# Mutating a minibinder against an Hpt domain-containing protein

The target was an Hpt domain-containing protein: MVPRALPSSSSMKVEISKDLEDLIPGYLDGIRKTVNDYKDFLSRDDWENLRVHGHRMKGSGGGYGFHFLTEKGKQIEDAAKEKDGDSIKAAITELDEYLGTLEIEFVDSEDW

The starting minibinder was: MTLKEKIKKLRKEVEEATEDESYEIADELFDIIANNKPARTLLKNLHKEGIRVEEEYPKGFYKAREKVVKILDEFLEELEQ

Computed backbone of the complex, before any changes:
Amino acid sequence: MVPRALPSSSSMKVEISKDLEDLIPGYLDGIRKTVNDYKDFLSRDDWENLRVHGHRMKGSGGGYGFHFLTEKGKQIEDAAKEKDGDSIKAAITELDEYLGTLEIEFVDSEDW
Amino acid sequence: MTLKEKIKKLRKEVEEATEDESYEIADELFDIIANNKPARTLLKNLHKEGIRVEEEYPKGFYKAREKVVKILDEFLEELEQ
């Protein structure tokens, strides 16, 4: 199956292992804070903090099962290196929409 | 590389890391977790020890390296069963 671009509309459904369920609220709270921090960093042209926090989101997203966060973290990190504020602003908009429409289904998965 | 081989490599890197190297090592840990479903228990076990890797880049992760090594060793034992 070929991966497709994530839908941009009214809900974003993500399947997460039940093993991680108790970690997810705290992780997402941290992500929401980070996205708000991106707005402040961008307003101050704080490219270094945009790069650092973009890197953290890129690094952690996939490990918790949120591959979109990894994709956007990479976009922000790369854009910060180039001082491309328009790309960062677009990523922030997409992150706000994603987080506002996120629907998580906790699923059983085979262990070991 | 197999999951077991990846974890052995990571374990050695965590044990031998300098503080500056911790960014790459934390990235490697998350990459293993993202691409190997059995490895997600590592994230749970790190959280049980108060280690939130995404919040500890790089200094906190480095400070916790002895606990991380212990968690990786326990994971390797599970893989060998």
């Amino acid at each position: 199956m070929v991966p497709r671009a994530l839908p941009s509309s009214s809900s974003m459904k993500v399947e997460i292992s039940k093993d991680l369920e108790d970690l997810i609220p705290g992780y997402l709270d941290g992500i929401r804070k980070t996205v708000n921090d991106y707005k402040d960093f961008l307003s101050r042209d704080d490219w270094e903090n945009l790069r650092v926090h973009g890197h953290r989101m890129k690094g952690s997203g996939g490990g918790y099962g949120f591959h979109f966060l990894t994709e956007k973290g990479k976009q922000i990190e790369d854009a910060a290196k180039e001082k491309d504020g328009d790309s960062i602003k677009a990523a922030i908009t997409e992150l706000d929409e994603y987080l506002g429409t996120l629907e998580i289904e906790f699923v059983d998965s085979e262990d070991w | 590389m197999t999951l077991k081989e990846k974890i052995k490599k990571l374990r050695k890197e965590v044990e031998e890391a300098t503080e500056d190297e911790s960014y790459e090592i934390a990235d490697e840990l998350f990459d293993i977790i993202a691409n190997n479903k059995p490895a997600r228990t590592l994230l749970k076990n790190l959280h049980k020890e108060g280690i939130r890797v995404e919040e500890e880049y790089p200094k906190g992760f480095y400070k916790a390296r002895e606990k991380v090594v212990k968690i990786l060793d326990e994971f390797l034992e599970e893989l060998e069963q």

All structures and binding effects here were computed, and only experiments could confirm them.

## Y23->E, I33->V and R40->K

The first mutant changed three binder residues. Y23 had rested on the target's H55 and I33 on its G63, while R40 had touched target S17 and L20 and formed a salt bridge with D19.

Predicted affinity increased, and this became the working design. E23 kept the H55 contact and added a salt bridge to target R56. V33 stayed on G63, while K40 touched L20 and hydrogen-bonded to the G63 backbone. Binder L43 lost target L23. The new polar contacts may have helped, though no single mutation could be credited.

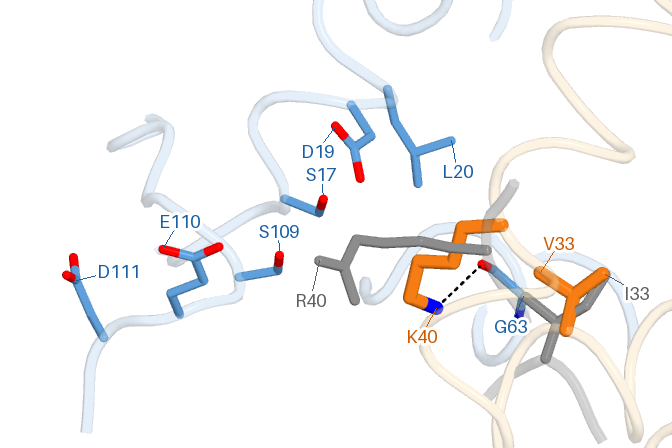
R40->K and I33->V are shown near target S17, D19, L20 and G63, with old side chains gray, new ones orange and target residues blue. In every panel, a dashed line is a polar contact in that particular model; a bond that most other predictions lack is treated as absent in the text.

## E23->R and E54->S

Next, two glutamates were replaced. E23 had paired with target R56, and E54, in a loop, had lain against target Y27 and Y64, hydrogen-bonding to the latter.

This mutant ranked far lower, and its binding mode could not be reliably modelled. Arginine might have repelled R56, and serine might have been too short to reach Y64.

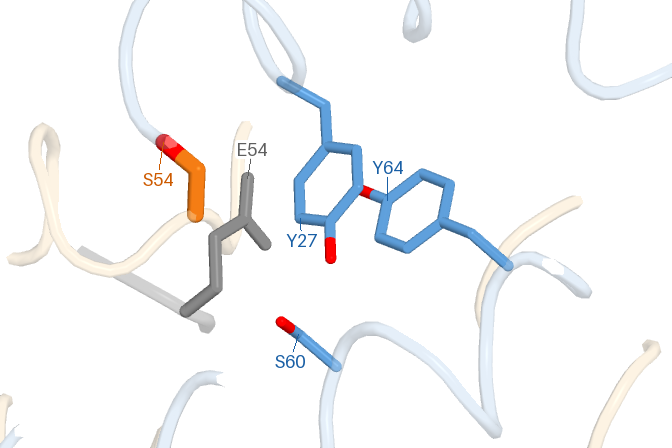
E54->S is shown with target Y27, S60 and Y64.

## L43->D and E54->I

Both these positions bordered target Y64: L43, in helix 3, also touched target L20, while E54 supplied the hydrogen bond.

Predicted affinity decreased sharply, and no trustworthy complex emerged. Burying a charge is usually costly, and isoleucine's side chain cannot hydrogen-bond, so either mutation could have contributed.

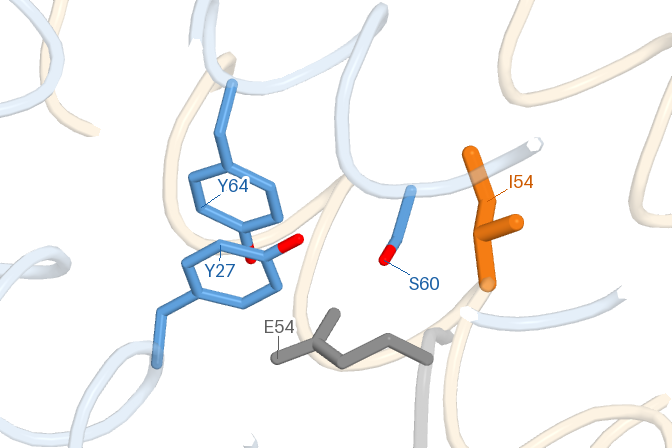
E54->I is overlaid on the earlier pose, beside target Y27, S60 and Y64.

## E23->S, K40->R and E54->N

Here the mutations involved three polar links to the target, from E23 to R56, K40 to G63 and E54 to Y64.

The result ranked far below the working design, with its placement uncertain. Since the starting design had docked with R40, losing the glutamates seemed the likelier cause.

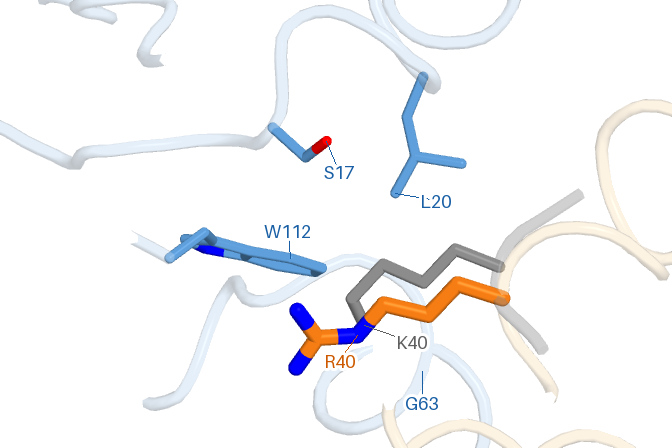
K40->R appears with target S17, L20, G63 and W112.

## E54->L and Y57->D

Within the binder's loop, E54 had met the two target tyrosines, and Y57 had leaned on target R56, hydrogen-bonding to it through the backbone.

Predicted affinity decreased. L54 shifted to R56, D57 had no lasting contact, and binder E55 reached target Y27. Packing against target H55, S109 and L20 also disappeared, suggesting that the loop helped seat the whole binder.

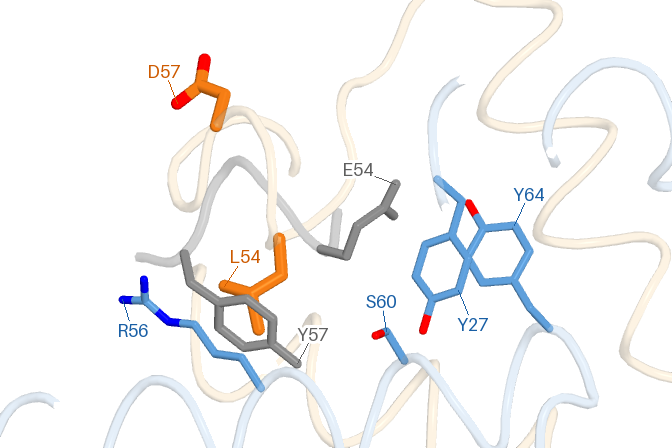
E54->L and Y57->D are shown with target Y27, R56, S60 and Y64.

## T41->I and G60->A

Neither T41, in binder helix 3, nor G60, in helix 4, had consistently touched the target.

The mutant ranked higher and became the working design. The new residues made no steady contact either, so contacts did not explain the gain. Both favor helices more than their predecessors, which may have steadied the fold.

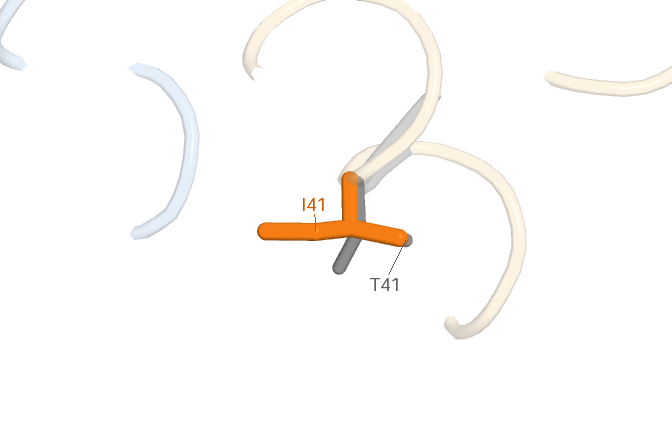
T41->I is shown with no target residue near enough to draw.

## F30->Y, A34->S and L43->H

F30 had covered target G59, S60 and Y64, A34 had sat on target G62, and L43 had met target L20 and Y64.

A large decrease in predicted affinity followed, without a dependable docking arrangement. All three mutations added polar groups, which this closely packed patch probably accommodated poorly.

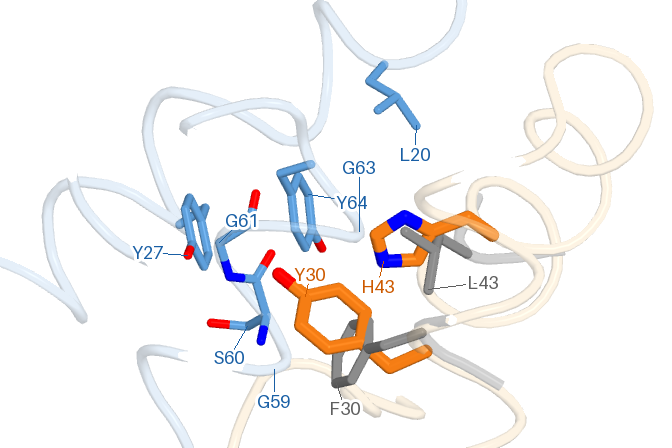
F30->Y and L43->H are overlaid on the earlier pose, near target L20, G59, S60 and Y64.

## K37->M and E54->L

K37 had lain along target S109 and W112, hydrogen-bonding to the S109 backbone, while E54 still engaged target Y27 and Y64.

This pair ranked far lower. M37 made no stable contact, L54 kept only Y27, and binder L43 left target L20. Neither new side chain could replace the lost hydrogen bonds, a plausible source of the drop.

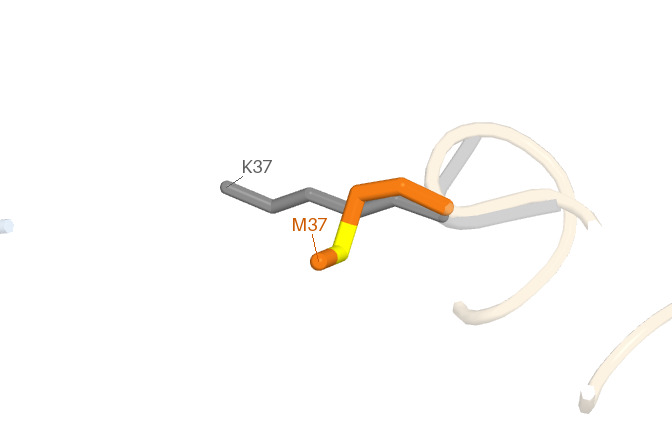
K37->M is shown with the old binder overlaid on the new pose and no target residue within drawing range.

## E23->K, K40->E and E55->A

This mutant reversed two charges and removed another. E23 by then only grazed target H55 and R56, K40 contacted target L20 and G63, and E55 brushed target G26.

Predicted affinity decreased greatly. K23 lay near target R51, and E40 near target D19. Repulsion between like charges may have outweighed the new contacts, which included a hydrogen bond from E40 to target S17.

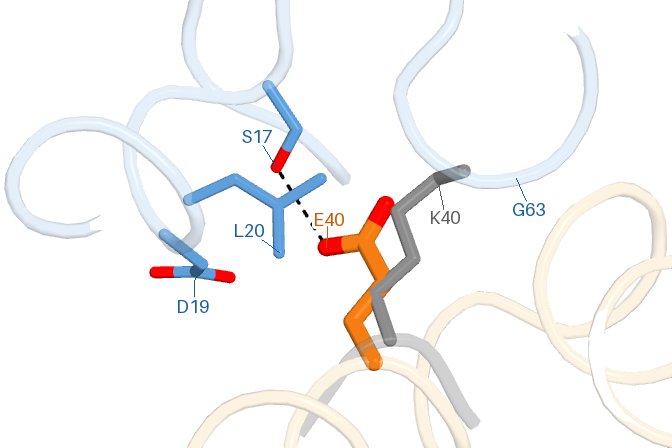
K40->E is shown among target S17, D19, L20 and G63.

## V33->K and K40->N

Both original residues had met target G63, V33 by packing and K40 by a hydrogen bond.

The mutant fell far lower in the ranking and could not be placed with confidence. A long, charged lysine may have fitted poorly against glycine, while asparagine may have fallen short of that backbone.

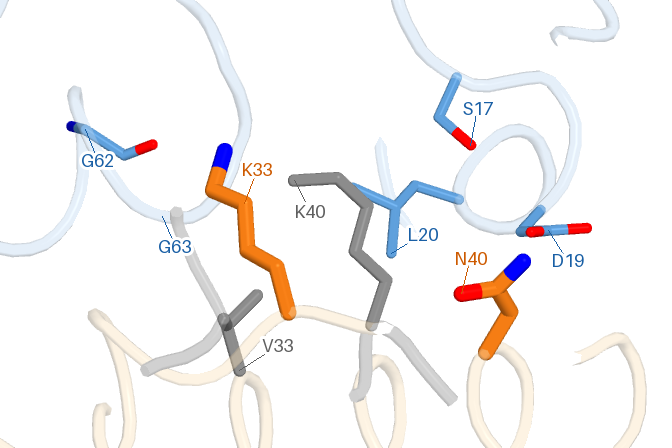
K40->N and V33->K are overlaid on the earlier pose, near target L20, G62 and G63.

## D27->L and K37->L

Leucine replaced two hydrogen-bonding residues: D27, the partner of target H55, and K37, the partner of target S109.

Predicted affinity decreased. L27 still touched H55, which now hydrogen-bonded to binder E24, while L37 merely skimmed target E110. The substitute bond apparently did not make up for the losses.

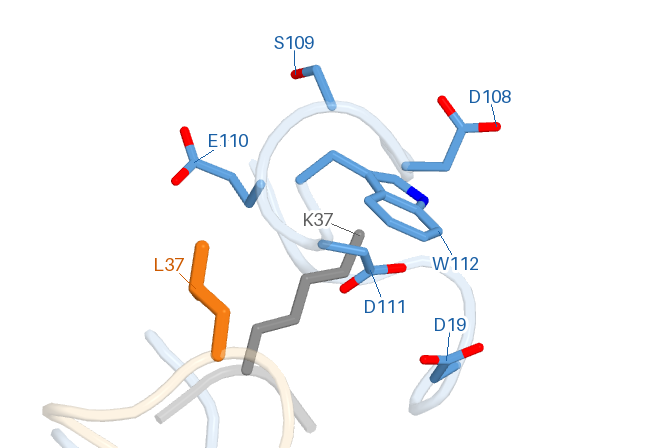
K37->L appears with target S109, E110 and W112.

## F30->E and K40->R

F30 had spanned target G59, S60 and Y64, and K40 had reached target L20 and G63.

The combination ranked lower. E30 retained only G59, R40 moved to target W112, and binder L43 exchanged L20 for G63. Glycines leave the target's backbone exposed, and a flat ring probably covered it better than a carboxylate did.

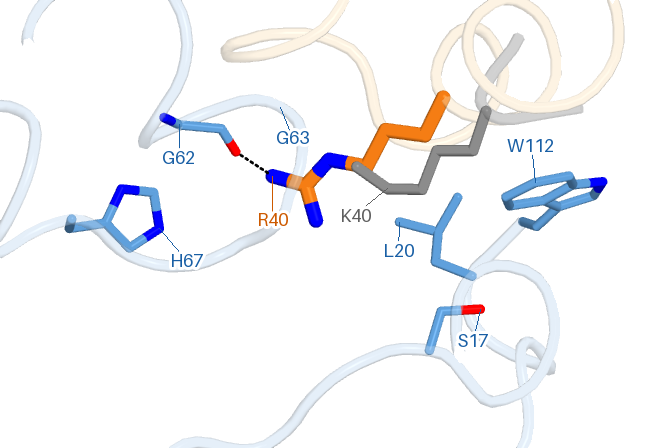
K40->R is shown with target L20, G62, G63 and W112.

## E56->Y and P58->K

Back in the binder's loop, E56 had no regular partner, and P58 only lightly touched target R56.

Predicted affinity increased, and both mutations entered the working design. Neither new residue held a target contact, but binder R52 now hydrogen-bonded to the backbone of target L23 and rested on G26. Removing proline may have let the loop rearrange, although the two mutations were not tested separately.

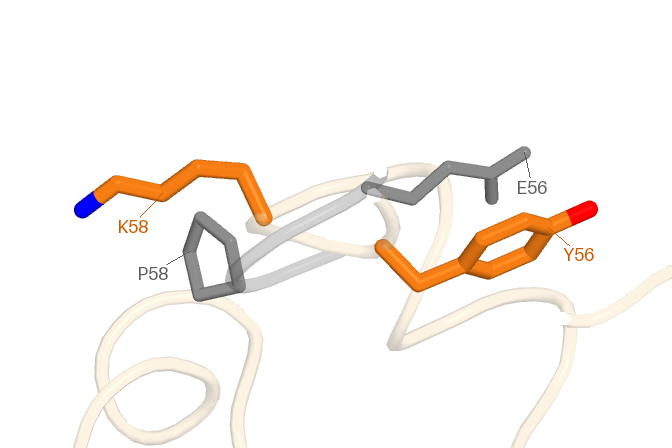
P58->K and E56->Y are shown with the old binder overlaid on the new pose and no target residue close enough to draw.

## E23->R and L43->F

E23 had formed its salt bridge with target R56, and L43 had nestled against target L20 and Y64.

This mutant ranked far lower and gave no reliable binding geometry. Charge repulsion was again possible, and phenylalanine, though hydrophobic, may have been too bulky.

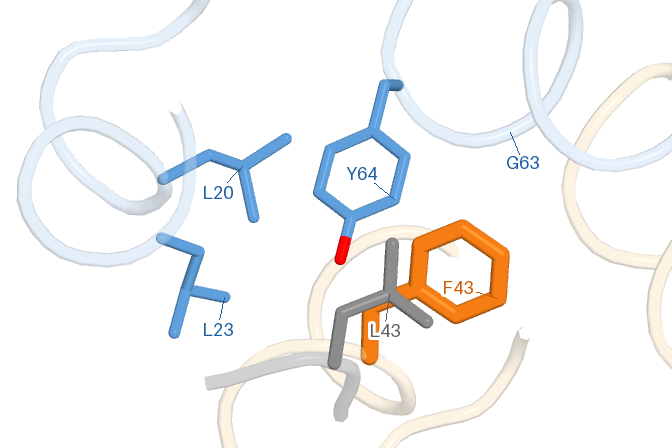
L43->F is shown with target L20, L23, G63 and Y64.

## K44->N and R52->L

K44 had made glancing contact with target D19, L20 and L23, while R52 had engaged target L23 and G26.

Predicted affinity decreased steeply. N44 kept the same faint contacts, whereas L52 had no steady partner. That pointed toward the loss of R52 without isolating it.

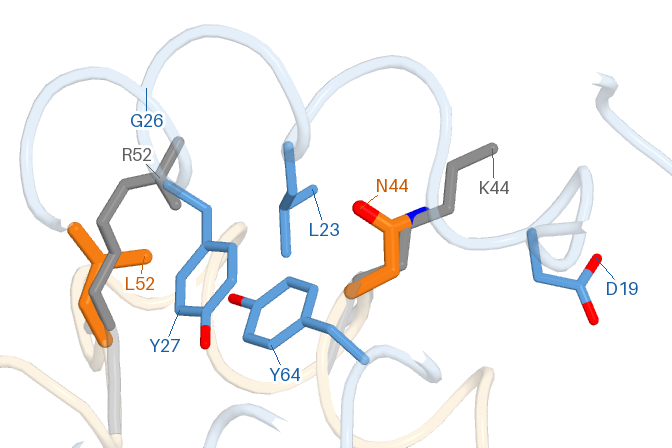
K44->N and R52->L appear with target D19, L23 and G26.

## F30->S and K37->H

F30 had lain across target G59, S60 and Y64, with K37 against target W112.

The mutant ranked far lower. H37 kept W112 and hydrogen-bonded to the target's S109 backbone, but S30 scarcely reached G59 and G63. Binder I41 lost a contact with target D19, and R52 lost L23 and G26. Removing the aromatic ring probably loosened the wider interface.

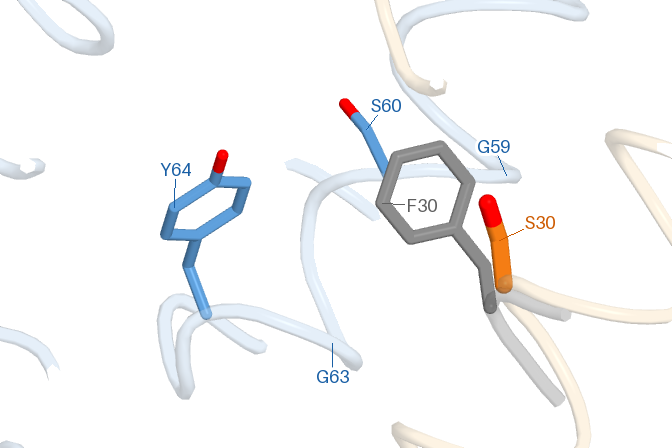
F30->S is shown with target G59, S60, G63 and Y64.

## The final design and what the predictions favored

The best design carried Y23->E, I33->V, R40->K, T41->I, E56->Y, P58->K and G60->A. It ranked far higher than the start, with a confidently predicted interface.

Its sequence was: MTLKEKIKKLRKEVEEATEDESEEIADELFDIVANNKPAKILLKNLHKEGIRVEEYYKKAFYKAREKVVKILDEFLEELEQ

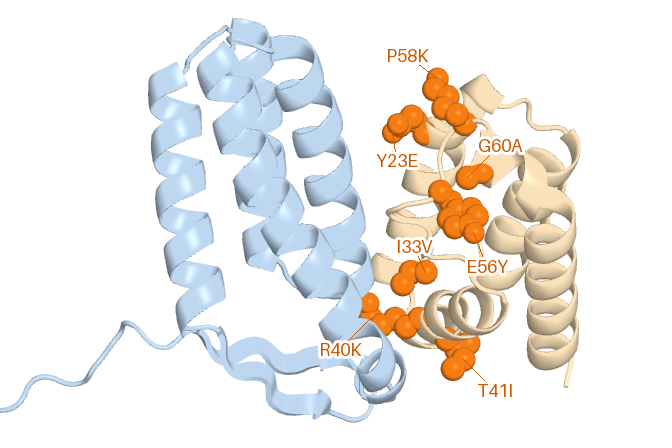
The final complex shows the target in pale blue, the binder in pale orange and the mutated side chains as orange spheres.

Because mutations always came in groups, preferences at single positions remained inferences. The predictions favored a snug nonpolar center: aromatic F30 over target G59, S60 and Y64, small V33 and A34 against target G63 and G62, and L43 beside target L20 and Y64. Binder I41, H47 and Y57 extended the packing to target D19, L23 and R56, respectively.

Around that center, they favored acidic side chains, with E23 facing target R56, D27 facing H55 and E54 facing Y64. Long basic side chains suited the remaining sites, where K40 and R52 reached the target backbone at G63 and L23, and K37 lay on W112.

They disfavored mutants that put polar groups or extra bulk in the center, placed like charges together at binder positions 23 and 40, or traded the surrounding hydrogen bonds for hydrophobic side chains.